Tuning an antibody Fv against an MqsR family toxin

The starting design is an antibody Fv that sets loops from both of its chains against a type II toxin-antitoxin system MqsR family toxin from Pseudomonadota.

Starting design: VH: QVQLVQSGAEVKKPGSSVKVSCKASGYDFSSSAISWVRQAPGQGLEYLGYILVYDGKANYNDKFKGRVTITADKSTSTAYMELSSLRSEDTAVYYCARPIAFPIKGPGGVWGQGTMVTVSS VL: DVVMTQSPLSLPVTLGQPASISCRSSQSLQHNGGSNQLYWFQQRPGQSPRRLIYKASNRVSGVPDRFSGSGSGTDFTLKISRVEAEDVGVYYCMQDLQGPLTFGQGTKLEIK

Target: MPVKRTPHHDLKAIQAKFADVDTLEITSKAARDAQKIGYSLEDIVDVVQALEPGDFIKSETAHNPPNHRLWHDTYNIPCDGLWLYLKFAGETLIDVVLTSFKEV

Predicted structure:
Amino acid sequence: MPVKRTPHHDLKAIQAKFADVDTLEITSKAARDAQKIGYSLEDIVDVVQALEPGDFIKSETAHNPPNHRLWHDTYNIPCDGLWLYLKFAGETLIDVVLTSFKEV
Amino acid sequence: QVQLVQSGAEVKKPGSSVKVSCKASGYDFSSSAISWVRQAPGQGLEYLGYILVYDGKANYNDKFKGRVTITADKSTSTAYMELSSLRSEDTAVYYCARPIAFPIKGPGGVWGQGTMVTVSS
Amino acid sequence: DVVMTQSPLSLPVTLGQPASISCRSSQSLQHNGGSNQLYWFQQRPGQSPRRLIYKASNRVSGVPDRFSGSGSGTDFTLKISRVEAEDVGVYYCMQDLQGPLTFGQGTKLEIK
């Protein structure tokens, strides 16, 4: 299964797409997990905007069910002494969603 | 406007306790965190800990373990920091703040105005 | 705990001249060869601290461009290209790579 050491979804494009709460595409689970550790939707947008290439961990295709066109881009970003795990999933930028926002 | 407004100055005797309040407004307090920092006269900033308001989970700097308690009351949008067994070296201005490192790109956390706590015999 | 050491602790500067403040951490603040979890704060007399620089080199919106941050790993610098009267205060570096959050001792900038 493909795993890449570069983002599948261009980070700058993700940041442009998710530039405010009204354009943020996020799952209910990710939003709730963020809430539990003190991050509102506006805070999530801010964290997305602060991602840097060095925060990138890996990109891999979906495994359950397998879909080699559905890419998961994983980032870890430290913030206020927490390590945050963010994951963006989609086939293209049009359908990409923030599916994880939690403590590592 | 996001604001943190703290309780007034206190004068305390060694061995007693102090509880400083921090009332939040202008944002979703129940899904937030509040950090506490102090500054002794003529000295730098020292981090005490934080609370995740959603579930009331607090995390403390080990230096103050056993003496500091951080709590929050969602119904009043107020966080509290209590420091027990006070010593003269606890004399400081105590600040509450929204988490200090975020909003990551913006002007930073919002800080309360500070509460002077003086510990003297 | 990550220890943050600033120098100098006192910095008298002539108006219009540059100022430079150093911060060193006891361990690398760099995440995966990328982000440096280092922040610079300014505390004007009688005020709460405010953030100037995030992630070592990024200027917060509204901060004058005479302020710049640089450095990586364990060694970081805040520079003011031309000091103005309003820049008087104490400057702190801070790390958020791991808890507890820790600050440098502060550098008091004064106009001489």

Numbering runs sequentially along each chain, without an antibody scheme. The first two heavy-chain loops meet target Gln35 through Ile37, while the third lies across the helix bearing target Asp43 and reaches the loop at target Asp80. The light chain also touches that aspartate and covers target Glu52, Asp55, Pro78 and Trp83. All structures and binding effects here are computed, and only experiments could confirm them. Each variant is compared with the reference, the best design so far.

Is heavy-chain S31N positive, negative or null for affinity? Null, by prediction, so the reference stands. Serine hydrogen-bonds to target Gln35, whereas asparagine only rests against it, and the backbone hydrogen bond moves from target Tyr39 to Ser40. The bond to Gln35 seems dispensable.

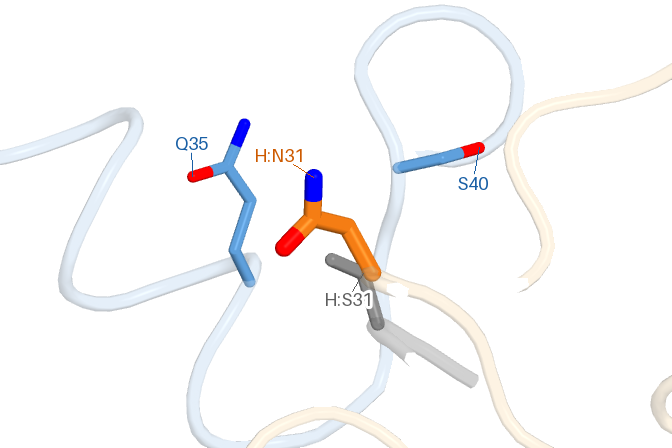
Heavy-chain S31N beside target Gln35 and Ser40, with the old side chain gray, the new one orange and target residues blue. These views use one predicted model apiece and draw its polar contacts as dashes; the text goes by what most predictions agree on, which may be fewer bonds.

Would ordering light-chain S35D + L97Q give you a better binder? No, the prediction is a far worse one. In the reference, light-chain Ser35 hydrogen-bonds to target Glu52, and light-chain Leu97 lies against target Pro78 and Trp83. The variant cannot be placed reliably, so its contacts are unknown. Repulsion between acids and loss of a nonpolar contact are both plausible causes.

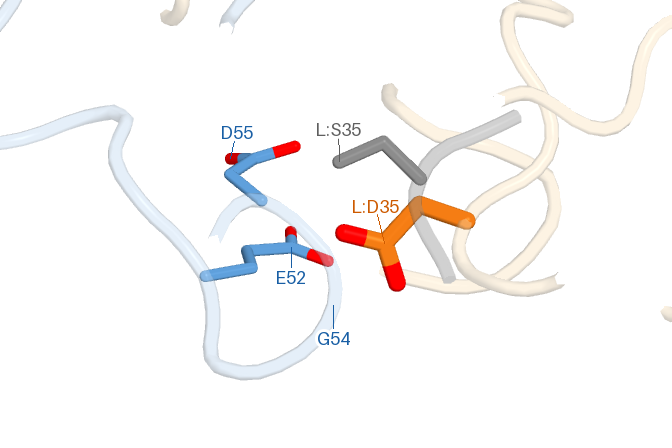
Light-chain S35D with target Glu52, Gly54 and Asp55.

Does heavy-chain P99F + light-chain Q37Y affect binding? It seems to: predicted binding improves, and this variant becomes the reference. Phenylalanine keeps proline's contact with target Asp80. Tyrosine keeps glutamine's contact with target Pro78, adds Ile77 and hydrogen-bonds to Asp55. A ring tipped with a hydroxyl plausibly suits a nonpolar patch bordered by an acid, though neither edit can be credited alone.

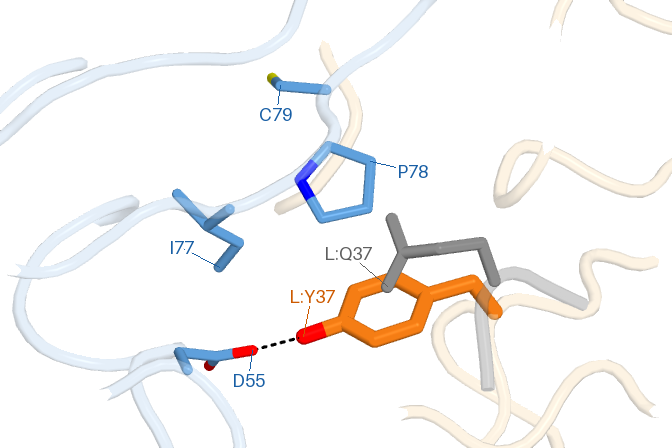
Light-chain Q37Y with target Asp55, Ile77 and Pro78.

Does binding get better or worse with heavy-chain S31P + light-chain S35R? Far worse, by prediction. Proline still touches target Gln35 but loses serine's hydrogen bonds to it and to the backbone of target Gly38. Arginine turns the hydrogen bond with target Glu52 into a salt bridge. Proline's constrained backbone or arginine's bulk may cost more than that charge pair returns.

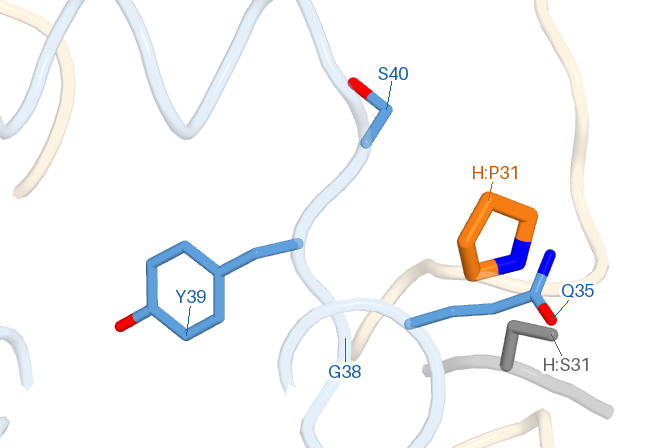
Heavy-chain S31P with target Gln35, Gly38, Tyr39 and Ser40.

True or false: heavy-chain S31Y changes binding very little? True, as modelled, and the reference stays. Tyrosine gives up the hydrogen bonds to target Gln35 and Gly38 and leans on Gln35 and Lys36. The added contact may offset the loss, or those bonds may matter little.

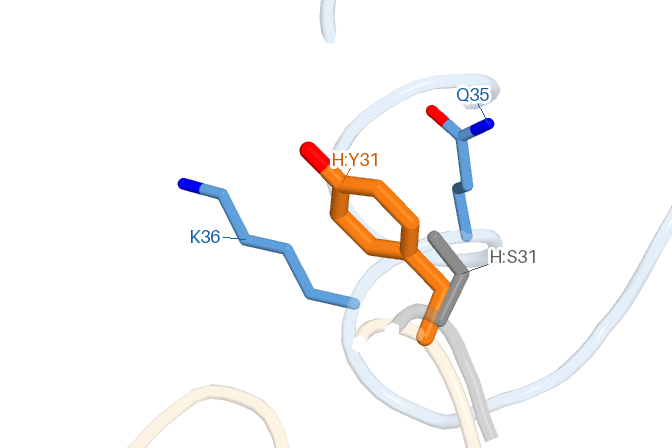
Heavy-chain S31Y with target Gln35 and Lys36.

What does heavy-chain I100L + light-chain L101Y do to binding? It is predicted to impair it. The new heavy-chain leucine touches target Tyr39 and Asp80 but lacks isoleucine's backbone hydrogen bond to Asp80. The light-chain tyrosine bonds to the backbone of that aspartate while losing the old contact with target Gly81. Both edits rearrange the fit around one target loop, which may be sensitive to shape.

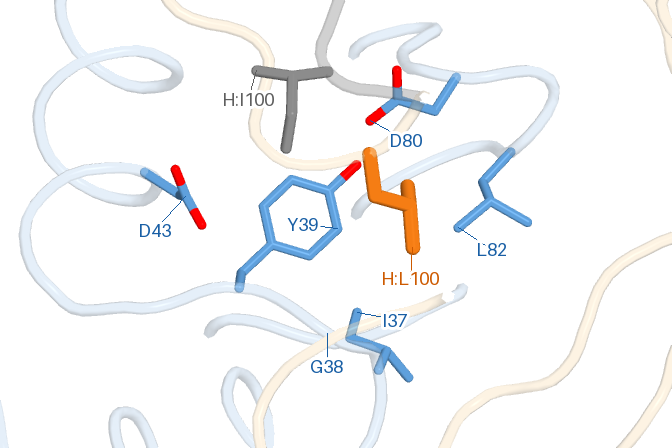
Heavy-chain I100L with target Tyr39, Asp43 and Asp80.

How would you rate heavy-chain A33R for affinity: positive, negative or null? Positive, by prediction, and the edit is carried forward. Alanine hardly reaches target Ile37 and Gly38, whereas arginine extends to hydrogen-bond with the backbone of target Asp80. As the only edit, it earns the credit, probably because a long, positive hydrogen-bond donor suits this acidic loop.

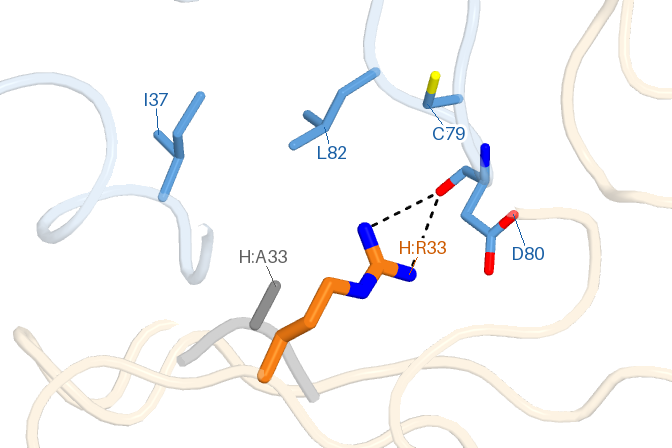
Heavy-chain A33R with target Ile37, Asp80 and Leu82.

Would heavy-chain R33Y + light-chain K55N give you a better binder than you have now? No, it is expected to be worse. Tyrosine keeps the bond to the backbone of target Asp80 and touches Leu82. Light-chain Lys55 forms salt bridges with target Glu52 and Asp55 and bonds to the backbone of Ala50, but asparagine merely grazes Ala50. Each edit removes a positive charge facing acids, a likely reason for the decline.

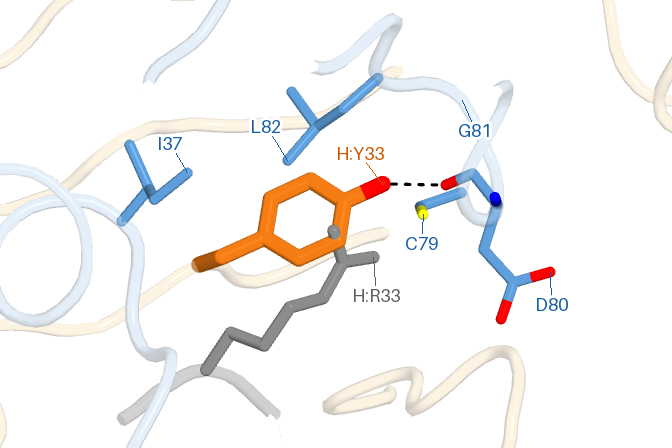
Heavy-chain R33Y with target Asp80, Gly81 and Leu82.

Does heavy-chain I104G make a difference to binding? Apparently so: modelled binding weakens. Isoleucine rests against target Asp46, which glycine scarcely meets, and nearby heavy-chain Phe102 loses its backbone bond to target Asp80. The branched side chain may both supply contact and steady the loop, and new polar contacts farther along that loop do not appear to compensate.

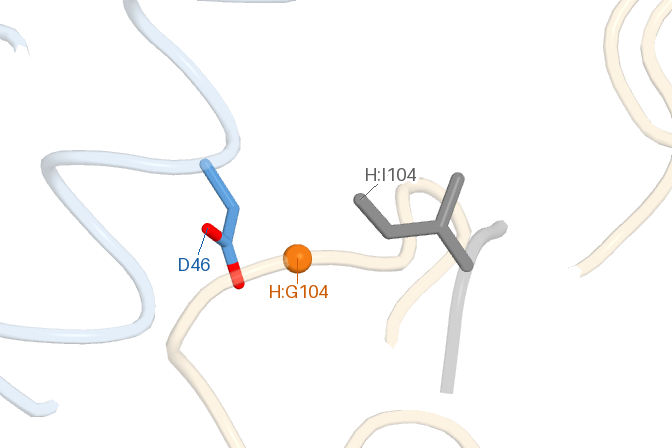
Heavy-chain I104G near target Asp46, with the old binder laid onto the new pose.

Is binding worse or better with heavy-chain I104K + light-chain S35Y? Much worse, as computed. Lysine exchanges isoleucine's packing against target Asp46 for a backbone hydrogen bond to it, and also reaches the backbone of target Ala19. Tyrosine lies against target Glu52 and Gly54 but loses serine's hydrogen bonds to Glu52 and Asp55. A small hydroxyl may fit those acids better, although either edit could be responsible.

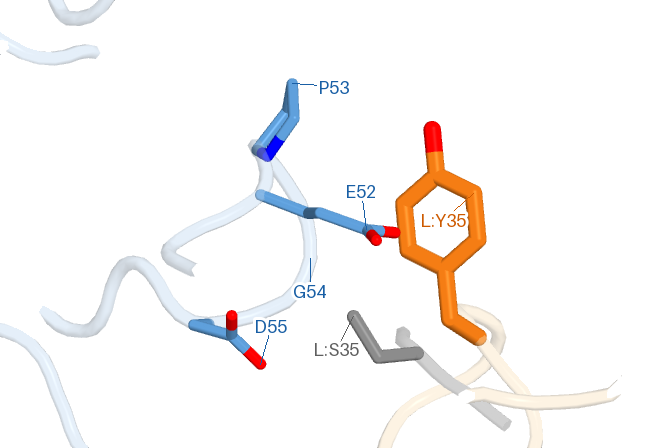
Light-chain S35Y with target Glu52, Pro53, Gly54 and Asp55.

True or false: heavy-chain S31Y + light-chain Y39N leaves binding nearly as it is? False; predicted binding deteriorates. Heavy-chain position 31 touches target Gln35 either way, while light-chain position 39 loses its glancing contact with target Pro78, and the pose shifts. Since S31Y alone is neutral in an earlier reference, suspicion falls on Y39N. The tyrosine it removes may support the binding loops, as its direct contact explains little.

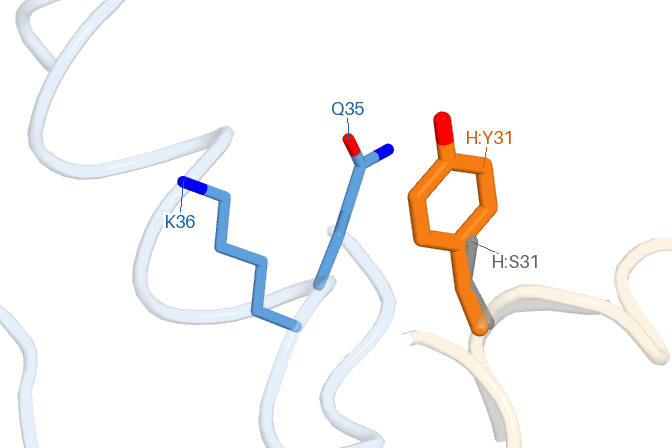
Heavy-chain S31Y beside target Gln35 and Lys36.

What effect does heavy-chain P103S have? It leaves predicted binding about the same and is not kept. Proline only brushes target Ala50, and serine only brushes target Asp46, so neither seems to contribute much in this pose.

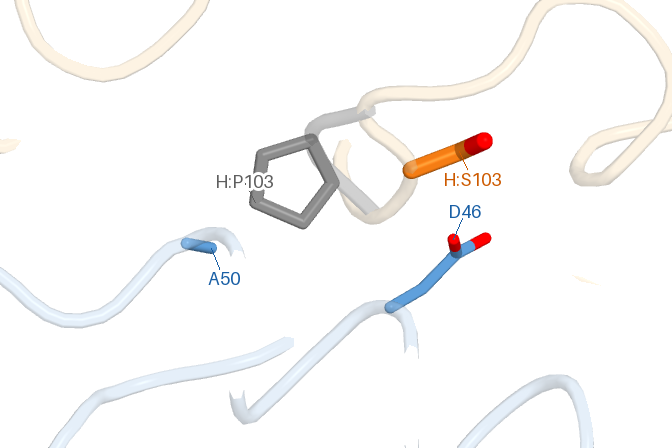
Heavy-chain P103S with target Asp46 and Ala50.

Does heavy-chain S31L + I100R count as positive, negative or null for affinity? Strongly negative, by prediction. Leucine touches target Gln35 just as serine does. Arginine gains a salt bridge with target Asp43 and a bond to the backbone of Gly38, but heavy-chain positions 100 and 102 both lose their backbone bonds to target Asp80. The edits are not separated, yet the result again suggests that the hold on Asp80 matters.

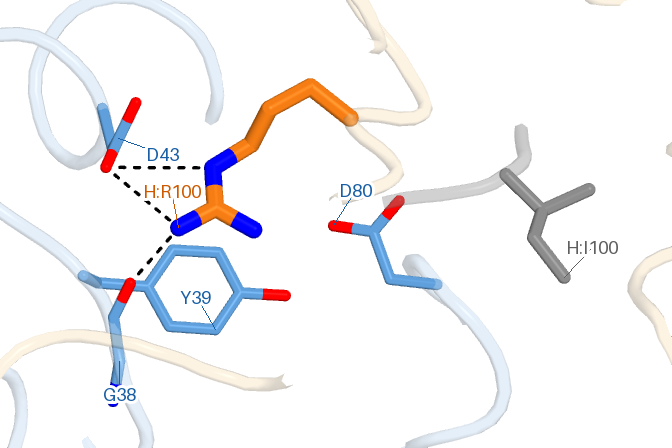
Heavy-chain I100R with target Gly38, Asp43 and Asp80, the old binder laid onto the new pose.

Would ordering light-chain Y37F + D96Y get you a better binder? No, a worse one is predicted. Phenylalanine stays on target Pro78 but loses contact with Trp83 and, lacking a hydroxyl, the bond to Asp55. Light-chain Asp96 hydrogen-bonds to the backbone of target Asp80 and Gly81, while its replacement only lies against Pro78. Removing an acid from beside another acid looks attractive, but the lost bonds may outweigh that relief.

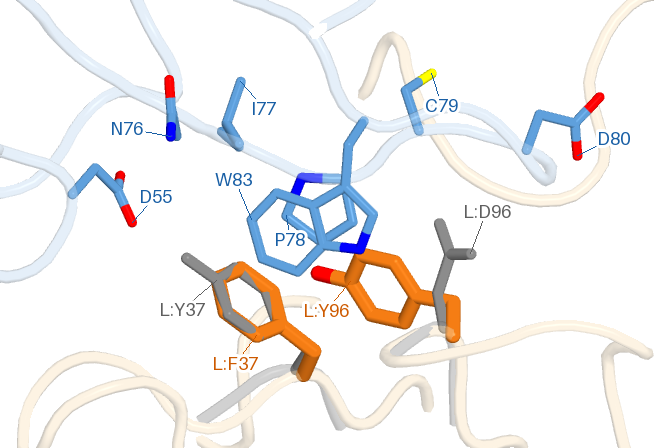
Light-chain Y37F + D96Y with target Asp55, Pro78, Asp80 and Trp83.

Does heavy-chain K105P + light-chain G99S alter binding? It seems to: computed binding improves, making this the reference. Proline gives up lysine's contact with target Asp46, while serine bonds to the backbone of target Gly81, where glycine makes no lasting contact. The pose shifts, and heavy-chain Arg33 gains a salt bridge with target Asp80 and contact with Leu82. A stiffer heavy-chain loop, the new hydrogen bond or both could explain the gain.

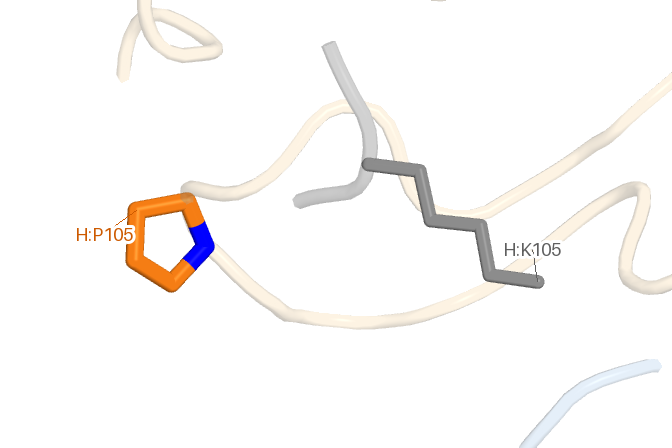
Heavy-chain K105P, with the old binder laid onto the new pose and no target residue close enough to draw.

Does binding get worse or better with heavy-chain R33L + light-chain D96Y? Far worse, as modelled. Leucine retains contact with target Leu82 but loses arginine's salt bridge and hydrogen bond to Asp80. Tyrosine drops aspartate's bonds to the backbone of target Asp80 and Gly81, and light-chain Ser99 loses its bond to Gly81 too. Together the edits strip much of the polar network around this loop, the probable cause.

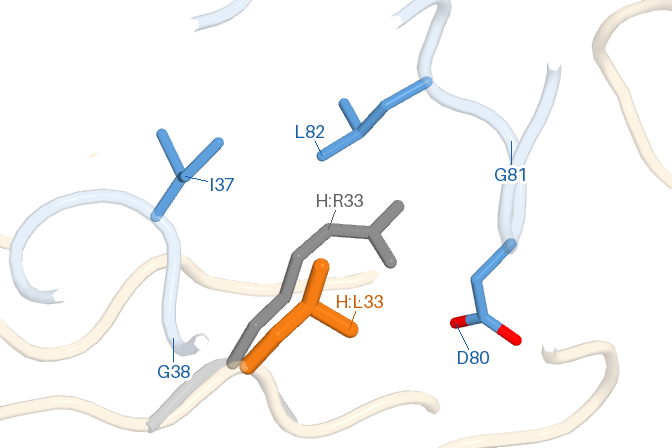
Heavy-chain R33L with target Asp80, Gly81 and Leu82.

The best design overall carries heavy-chain A33R + P99F + K105P and light-chain Q37Y + G99S. It is predicted to bind far better than the start, with a confidently modelled interface.

Final design: VH: QVQLVQSGAEVKKPGSSVKVSCKASGYDFSSSRISWVRQAPGQGLEYLGYILVYDGKANYNDKFKGRVTITADKSTSTAYMELSSLRSEDTAVYYCARFIAFPIPGPGGVWGQGTMVTVSS VL: DVVMTQSPLSLPVTLGQPASISCRSSQSLQHNGGSNYLYWFQQRPGQSPRRLIYKASNRVSGVPDRFSGSGSGTDFTLKISRVEAEDVGVYYCMQDLQSPLTFGQGTKLEIK

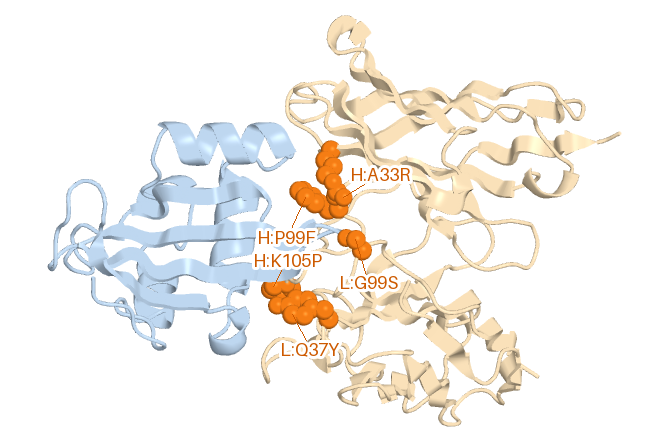
The whole final complex, with the target pale blue, the binder pale orange and side chains that differ from the start as orange spheres.

The predictions favor a binder that surrounds target Asp80 and Gly81 with hydrogen bonds. That means a long, positive arginine at heavy-chain 33, isoleucine at heavy-chain 100 with its backbone bond intact, and short polar side chains at light-chain 96 and 99. Alongside these, they favor nonpolar bulk from heavy-chain Phe99, Phe102 and Ile104 against target Tyr39 and the neighboring helix, with heavy-chain Arg98 paired to target Asp43. Near target Glu52 and Asp55, the preferred light chain offers small Ser35, hydroxyl-bearing Tyr37 and positive Lys55, while light-chain Leu97 covers target Trp83. Many of these preferences rest on paired edits or on contacts alone.

Heavy-chain 31 tolerates asparagine or tyrosine, and heavy-chain 103 tolerates serine, without predicted gain. The predictions discourage glycine at heavy-chain 104, as well as variants that remove the positive charge at heavy-chain 33 or light-chain 55, put bulky or charged side chains at light-chain 35, or win a new contact at the expense of the bonds to target Asp80.